# A nanobody against an AIR9-like A9 domain

The target is an AIR9-like A9 domain-containing protein from the plant order Malpighiales, possibly a single domain of it. The binding site consists mostly of β-strands, with some adjoining loops.

Target sequence: MCHAKSVVEDDPLPAIVGLQIIGTAKPGKEVCATGYCTNGTTSCKFAWLRGSDVSSMDYVEGADKASYEITEDDINMYLAVEVKPIDSRARQGQAERIFANDRRKINHQV

Starting nanobody: QVQLVESGGGLVQAGGSLRLSCAASGSISSFFIMGWYRQAPGKQRELVAAISFDGSAIYADSVKGRFTLSRDNAKNTVYLQMNSLKPEDTAVYYCNVGGSGQYWGQGTQVTVSS

Predicted complex (target, then binder):
Amino acid sequence: MCHAKSVVEDDPLPAIVGLQIIGTAKPGKEVCATGYCTNGTTSCKFAWLRGSDVSSMDYVEGADKASYEITEDDINMYLAVEVKPIDSRARQGQAERIFANDRRKINHQV
Amino acid sequence: QVQLVESGGGLVQAGGSLRLSCAASGSISSFFIMGWYRQAPGKQRELVAAISFDGSAIYADSVKGRFTLSRDNAKNTVYLQMNSLKPEDTAVYYCNVGGSGQYWGQGTQVTVSS
């Protein structure tokens, strides 16, 4: 029996489902990206971003983990995380981005 | 599909310790995050602790320094060591994977008496 080429299309790229941020989005508190891996995802690359404008965000140096400690540098800034899923064959799926604090700037202590 | 099996709950005196475990099984390559939530009567379910597959973890302020979450990725199992328990820790503790609330265990009761 010959091998049908169309069967290969069942090999979807790694992906993240249900990306959210948990924890308290206030200075001195920690937040954590959450979600779950699909399509053979074995690792993720995390990058945190902040900016005074949602359309102009800068990567936060050294912030490459699922968790992020909010500091005074984040006050009056939008904060977001970018998550790129990766599988055991080093294929990269769609990067997903989500904003902390319900897409509102980080502000005063709770 | 994912199945979660919790164990380790029970009744304990204030100041005591318990260790909860949660084993996840199913057709999976990895779990992004695994953790524990709890719900006391009349309250909303709240995060207790969560740990990602890279080992980074967060804890609720009310449990920091008393609870320690650890993870065995080879077994898809998390362990919550609960020390210095207080009556306010009384709740049903739920294991969660993915952090979204999609996959929950059945819950295990922890009761701390004074």
């Amino acid at each position: 029996m010959c091998h049908a080429k169309s069967v290969v299309e069942d090999d979807p790229l790694p992906a993240i489902v249900g990306l959210q941020i948990i924890g308290t989005a206030k200075p001195g508190k920690e937040v954590c990206a959450t979600g779950y891996c699909t399509n053979g995802t074995t690792s993720c690359k995390f990058a945190w971003l902040r900016g005074s404008d949602v359309s102009s965000m800068d990567y936060v140096e050294g912030a490459d983990k699922a968790s992020y400690e909010i500091t005074e540098d984040d006050i009056n800034m939008y904060l977001a995380v970018e998550v790129k899923p990766i599988d055991s064959r080093a294929r990269q799926g769609q990067a997903e981005r989500i904003f902390a604090n319900d897409r509102r700037k980080i502000n005063h202590q709770v | 599909q994912v199945q979660l099996v919790e164990s380790g709950g029970g009744l304990v005196q204030a100041g005591g310790s318990l260790r909860l475990s949660c084993a996840a099984s199913g057709s999976i390559s990895s779990f992004f995050i695994m953790g524990w939530y709890r719900q006391a009567p009349g309250k909303q379910r709240e995060l207790v602790a969560a740990i990602s597959f890279d080992g980074s973890a967060i804890y609720a302020d009310s449990v920091k320094g008393r609870f320690t979450l650890s993870r065995d990725n080879a077994k898809n199992t998390v362990y919550l060591q609960m020390n210095s328990l207080k009556p306010e820790d009384t709740a049903v503790y739920y294991c969660n994977v993915g952090g979204s609330g999609q996959y929950w265990g059945q819950g295990t009761q922890v009761t701390v008496s004074s």

Numbering is sequential along each chain, not by an antibody scheme, and all substitutions are in the nanobody. Every structure and every effect on binding here is computed, not measured. Each step is compared with the template, the best design so far.

## The CDR1 and CDR2 phenylalanines

Step 1, F31L/G101F, is predicted to leave binding about the same, so the template stays. Neither original residue holds a steady contact. Leu31 in CDR1 only grazes the target's Cys37, and Phe101 in CDR3 finds no consistent partner.

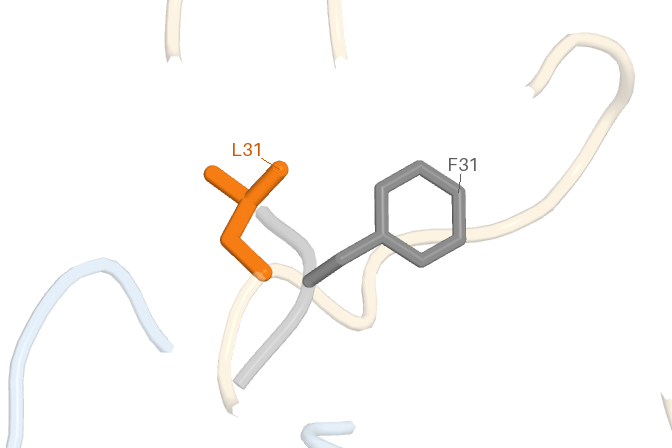
F31L, with no target residue near enough to draw; close-ups show old side chains in gray, new ones in orange and target residues in blue. Dashes in these pictures mark polar contacts in a single prediction; only those that persist from model to model count as bonds in the text.

Step 2, F53L/S56W, is predicted to bind worse and is dropped. In CDR2, Phe53 packs against the target's Cys37, Ser43 and Cys44, while Ser56 lies lightly against target residues Lys65 to Ser67. The variant cannot be placed reliably, so lost packing and tryptophan's bulk both remain possible causes.

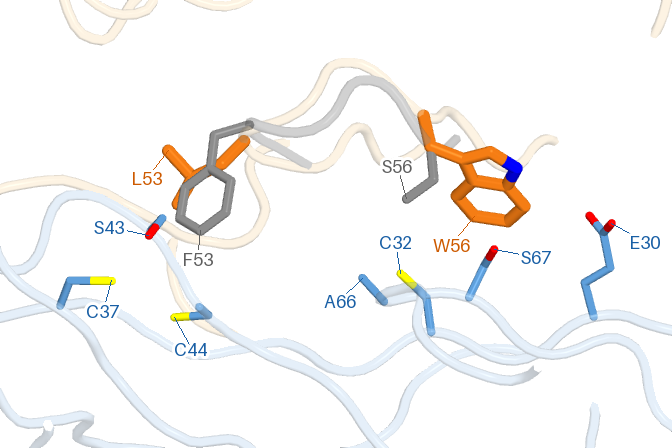
F53L/S56W near the target's Cys37, Ser43, Cys44, Ala66 and Ser67.

Step 3, F32W/S56Y, is expected to be a weaker binder and is set aside. Phe32 in CDR1 rests on the target's Ala33 to Tyr36 and Phe46. Both replacements are larger and could crowd the interface, but there is no dependable model to check.

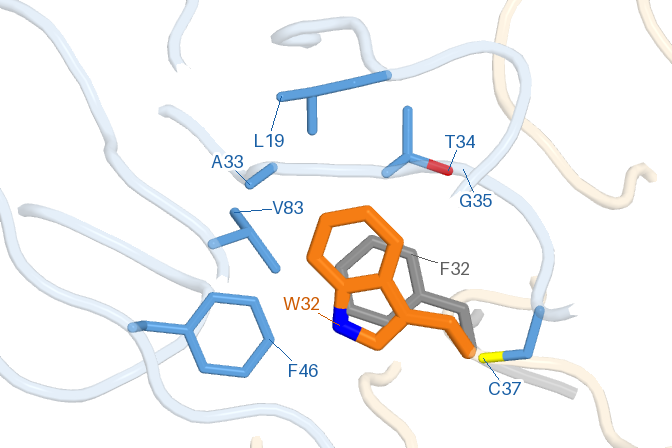
F32W beside the target's Ala33, Thr34, Gly35 and Phe46.

With step 4, S29Y/F32Y, predicted affinity is lower, and the starting design remains the template. In CDR1, Ser29 hydrogen-bonds to the backbone of the target's Thr41. Tyrosine may disturb that bond or, at 32, bury a hydroxyl without a partner; the variant's placement is too uncertain to say.

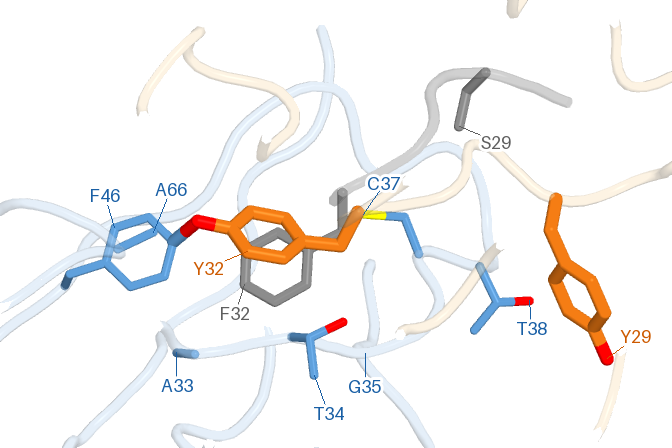
S29Y/F32Y near the target's Thr34, Gly35, Cys37 and Phe46.

## Along the target's Thr34 to Cys37

Step 5, I33N, is computed to be favorable and becomes the template. This CDR1 position packs on the target's Thr34 before and after. Two hydrogen bonds appear elsewhere: one joins the backbones of binder Ser30 and target Cys37, the other joins binder Ser100 to target Tyr36. An amide plausibly suits the polar threonine and nearby backbone better than a hydrocarbon does.

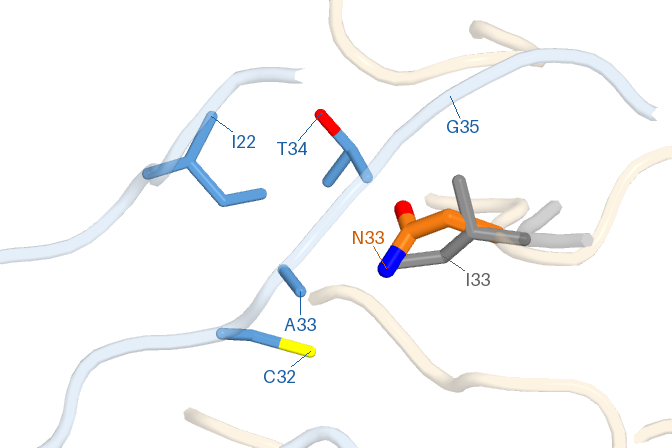
I33N beside the target's Ala33, Thr34 and Gly35.

Step 6, F53I/G98N, is predicted to boost binding, and both substitutions carry forward. Ile53 packs on the target's Cys44 and Phe46, giving up Cys37 and Ser43, and binder Asp54 also reaches Phe46. In CDR3, Gly98's backbone hydrogen bonds to the target's Thr34 and Gly35 give way to light contact from Asn98. The two bonds gained in step 5 disappear, as does binder Tyr103's packing on Tyr36. Better hydrophobic packing may outweigh these losses, but neither substitution can be credited alone.

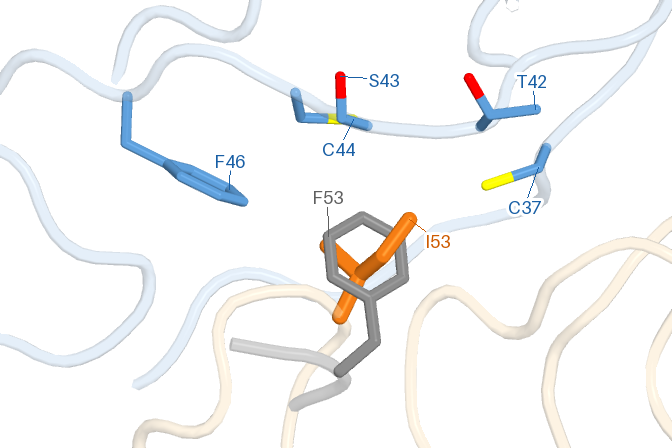
F53I by the target's Ser43, Cys44 and Phe46.

Step 7, G101K, makes no appreciable difference to predicted affinity and is not kept. Lysine, like glycine, merely brushes the target's Tyr36.

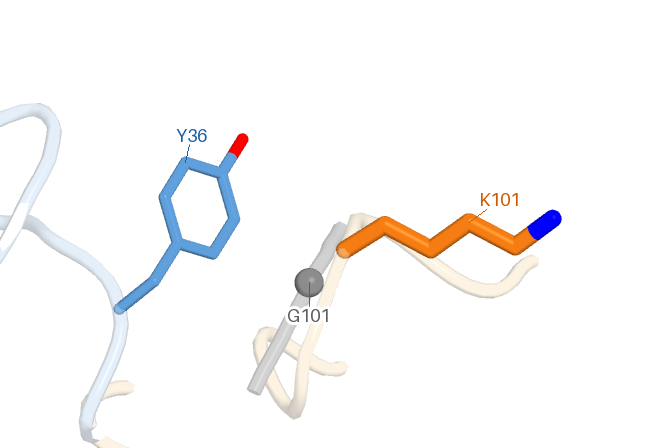
G101K near the target's Tyr36.

Step 8, F31I/G101K, is expected to be a stronger binder and takes over as the template. Position 31 still only skims the target's Cys37, and 101 its Tyr36, but binder Ser30 now packs on Cys37. Since G101K alone is neutral, F31I probably matters here, perhaps because its branched side chain adjusts CDR1.

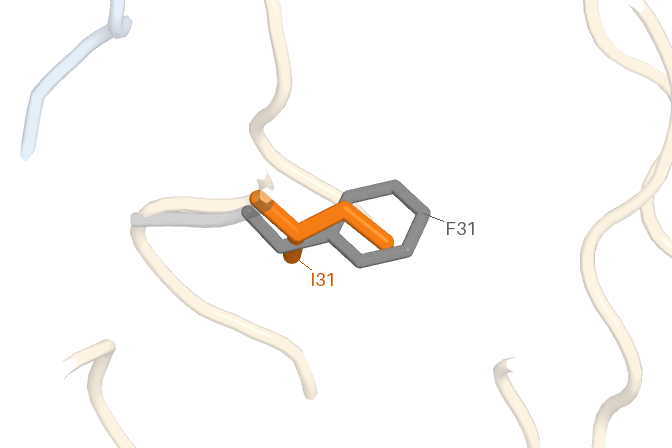
F31I, with no target residue close enough to be shown.

## The Cys44–Phe46 patch and its flanks

Step 9, I53D, is predicted to bind far worse and is rejected. In the current template, Ile53 packs on the target's Ser43, Cys44 and Phe46, whereas aspartate hardly reaches the first two and leaves Phe46. Binder Asp54 also loses Phe46, and Phe32 loses the target's Val83. A carboxylate is costly to strip of water, which likely makes it a poor match for this largely nonpolar patch.

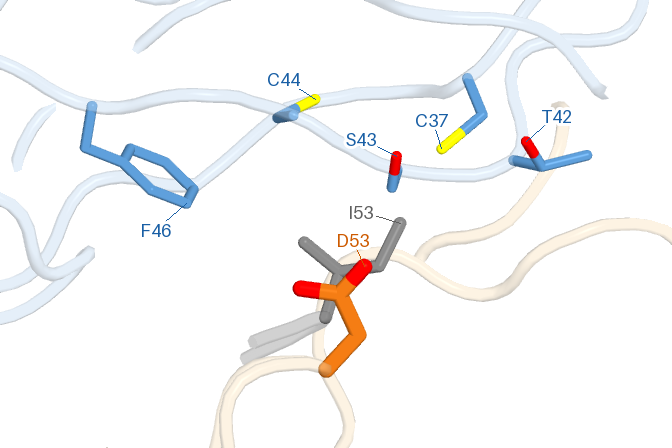
I53D facing the target's Ser43, Cys44 and Phe46.

Step 10, I53V/K101D, is computed to be strongly unfavorable, leaving the template unchanged. Valine, one carbon shorter, keeps only a faint contact with the target's Phe46. Asp101 gains a hydrogen bond to the target's Tyr36, and several other contacts rearrange. The loss fits a need for isoleucine's reach, although K101D may contribute.

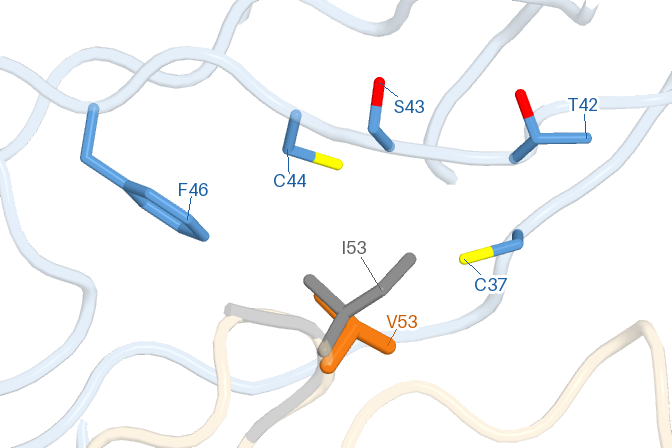
I53V facing the target's Cys44 and Phe46.

For step 11, S56D/S100I, predicted affinity is much lower, so neither substitution stays. Ser56 by now packs on the target's Lys65 and hydrogen-bonds to the backbone of its Ser67, while Ser100 in CDR3 lightly meets target residues Tyr36 to Thr38. The variant has no trustworthy binding arrangement. Aspartate cannot donate a hydrogen bond as serine does, which may matter despite the nearby lysine.

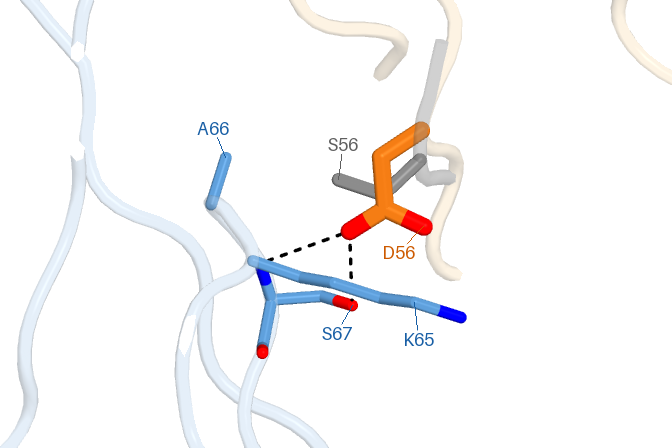
S56D beside the target's Lys65, Ala66 and Ser67.

Step 12, I31L/F32V, is predicted to diminish binding sharply and is discarded. Ile31 has little contact, but Phe32 spans a broad target surface that includes Ile16, Ala33 to Gly35, Cys44, Phe46 and Val83. Valine probably cannot fill that space, though no reliable model confirms this or clears Leu31.

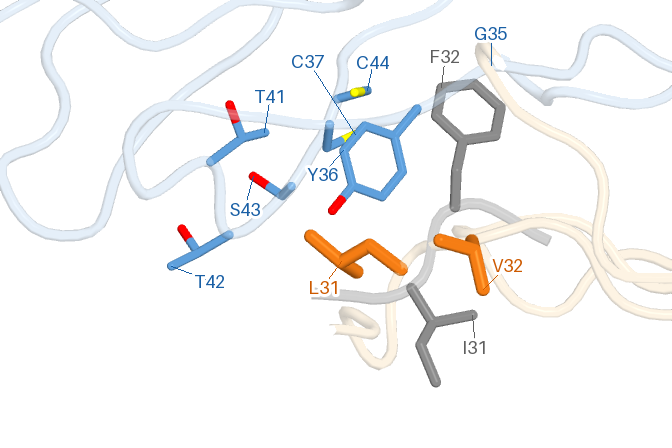
I31L/F32V near the target's Gly35, Tyr36, Cys37 and Cys44.

Step 13, S56M/S100M, is expected to be a much weaker binder, and the template stands. Methionine lacks the hydroxyl that Ser56 offers the target's Ser67 and adds bulk at 100, near the target's Tyr36. With the variant's placement unresolved, either could be responsible.

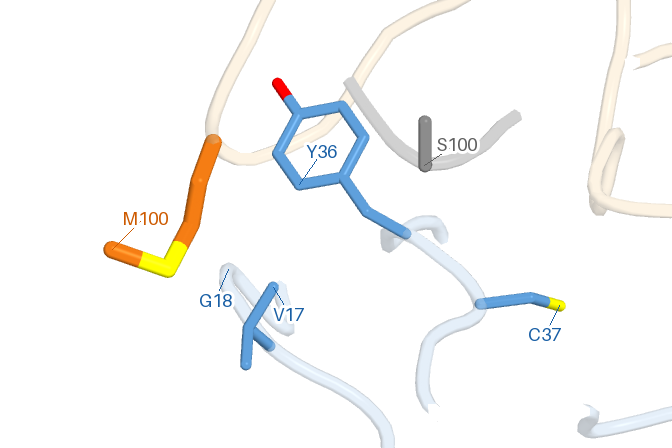
S100M laid onto the earlier design's pose, near the target's Val17, Gly18, Tyr36 and Cys37.

## CDR2 along Glu30 to Cys32, and CDR3 at Thr34

Step 14, S52G/Y59F, is predicted to bind better and becomes the template. Gly52 stays lightly against the target's Cys32 and Ala66. Position 59 goes from slight contact with the target's Glu30 to a hydrogen bond made through its own backbone. Binder Ile31 now packs on the target's Cys37, Thr41 and Thr42, while Ser30 lets go of Cys37 and Thr41, and Phe32 of Ile16. Trimming these side chains may let CDR2 settle differently, but their effects are not separated.

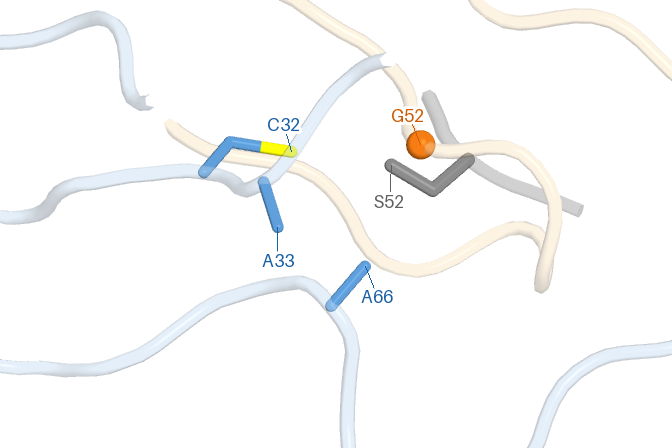
S52G near the target's Cys32, Ala33 and Ala66.

Step 15, G52Y/S56V, is computed to be highly unfavorable and is not adopted. Tyrosine may be too large for Gly52's place by the target's Cys32 and Ala66. Valine also removes the hydroxyl from Ser56, which now bonds to both backbone and side chain of the target's Ser67. No convincing complex emerges to distinguish these explanations.

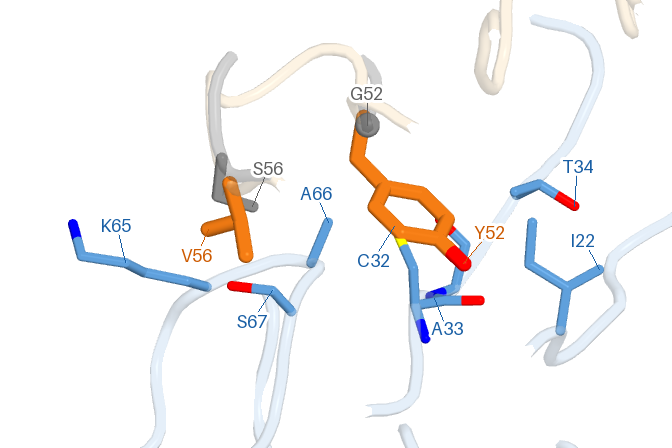
G52Y/S56V laid onto the earlier design's pose, near the target's Cys32, Lys65, Ala66 and Ser67.

Step 16, F59Y/N98G, is predicted to bind much worse, so both reversions are dropped. In the template, Asn98 hydrogen-bonds to the target's Thr34 and Gly18 backbone, and Phe59's backbone bonds to the target's Glu30. Losing the amide is a plausible cause, but the variant cannot be positioned with confidence, and Tyr59 may share the blame.

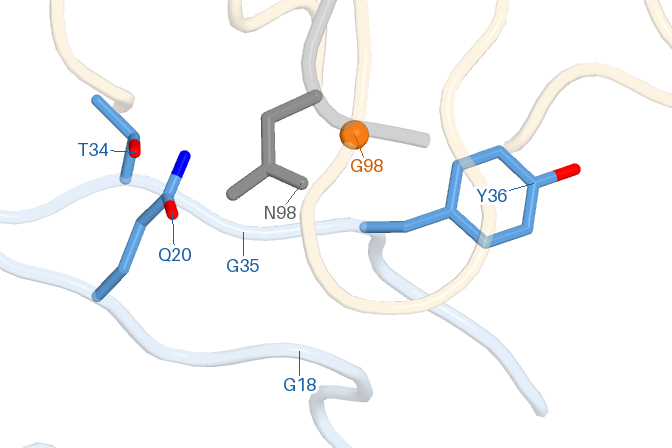
N98G near the target's Gly18, Gln20 and Thr34.

With step 17, G52N/I58V, predicted affinity is far lower, and the template is retained. Asn52 packs on the target's Ala66. Beside it in CDR2, Val58 keeps the target's Glu30 and Cys32 but loses Ile58's contacts with Val31 and Ser67. Binder Ile31 also releases the packing it gained in step 14, as Ser30 and Phe32 recover their earlier contacts. Added bulk at 52, reduced reach at 58, or both may shift the nanobody.

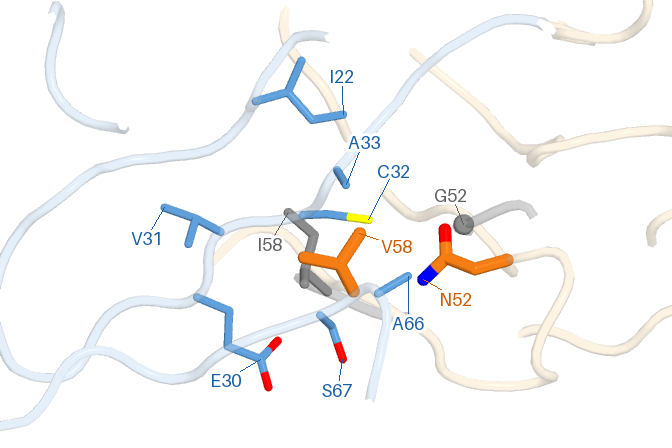
G52N/I58V by the target's Glu30, Val31, Cys32, Ala66 and Ser67.

## The whole interface

The best design comes from step 14 and carries F31I/I33N/S52G/F53I/Y59F/G98N/G101K. It is predicted to bind far better than the starting nanobody, with a confidently modelled interface.

Final sequence: QVQLVESGGGLVQAGGSLRLSCAASGSISSIFNMGWYRQAPGKQRELVAAIGIDGSAIFADSVKGRFTLSRDNAKNTVYLQMNSLKPEDTAVYYCNVNGSKQYWGQGTQVTVSS

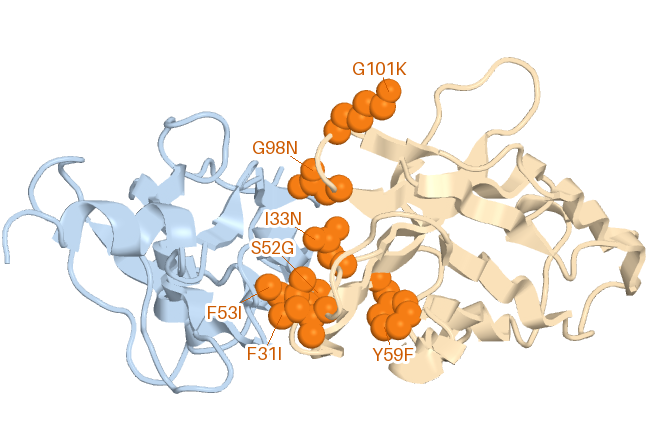
The final complex, with the target pale blue, the binder pale orange and side chains that differ from the start as orange spheres.

The predictions favor medium-sized hydrophobic side chains at three places: Ile53 on the target's Cys44 and Phe46, Ile58 along its Glu30 to Cys32, and Ile31 by its Cys37 and Thr41 to Ser43. They favor hydrogen-bonding side chains where the target offers hydroxyls and backbone: Asn33 at Thr34 and Gly35, Asn98 at Gly18 and Thr34, and Ser56 at Ser67.

Around these, binder Asp54 meets the target's Phe46 and Ala66, Phe59's backbone bonds to its Glu30, and Gln102 bonds to its Gln20. The framework adds Leu47 on the target's Ile22 and salt bridges from Asp61 and Lys64 to the target's Lys29 and Glu30, respectively, all untested by substitution.

The clearest thing to avoid is a negative charge at binder position 53. Paired substitutions also argue, less directly, against shortening Ile53 or Ile58, enlarging Gly52, or replacing Phe32, Ser56 or Asn98.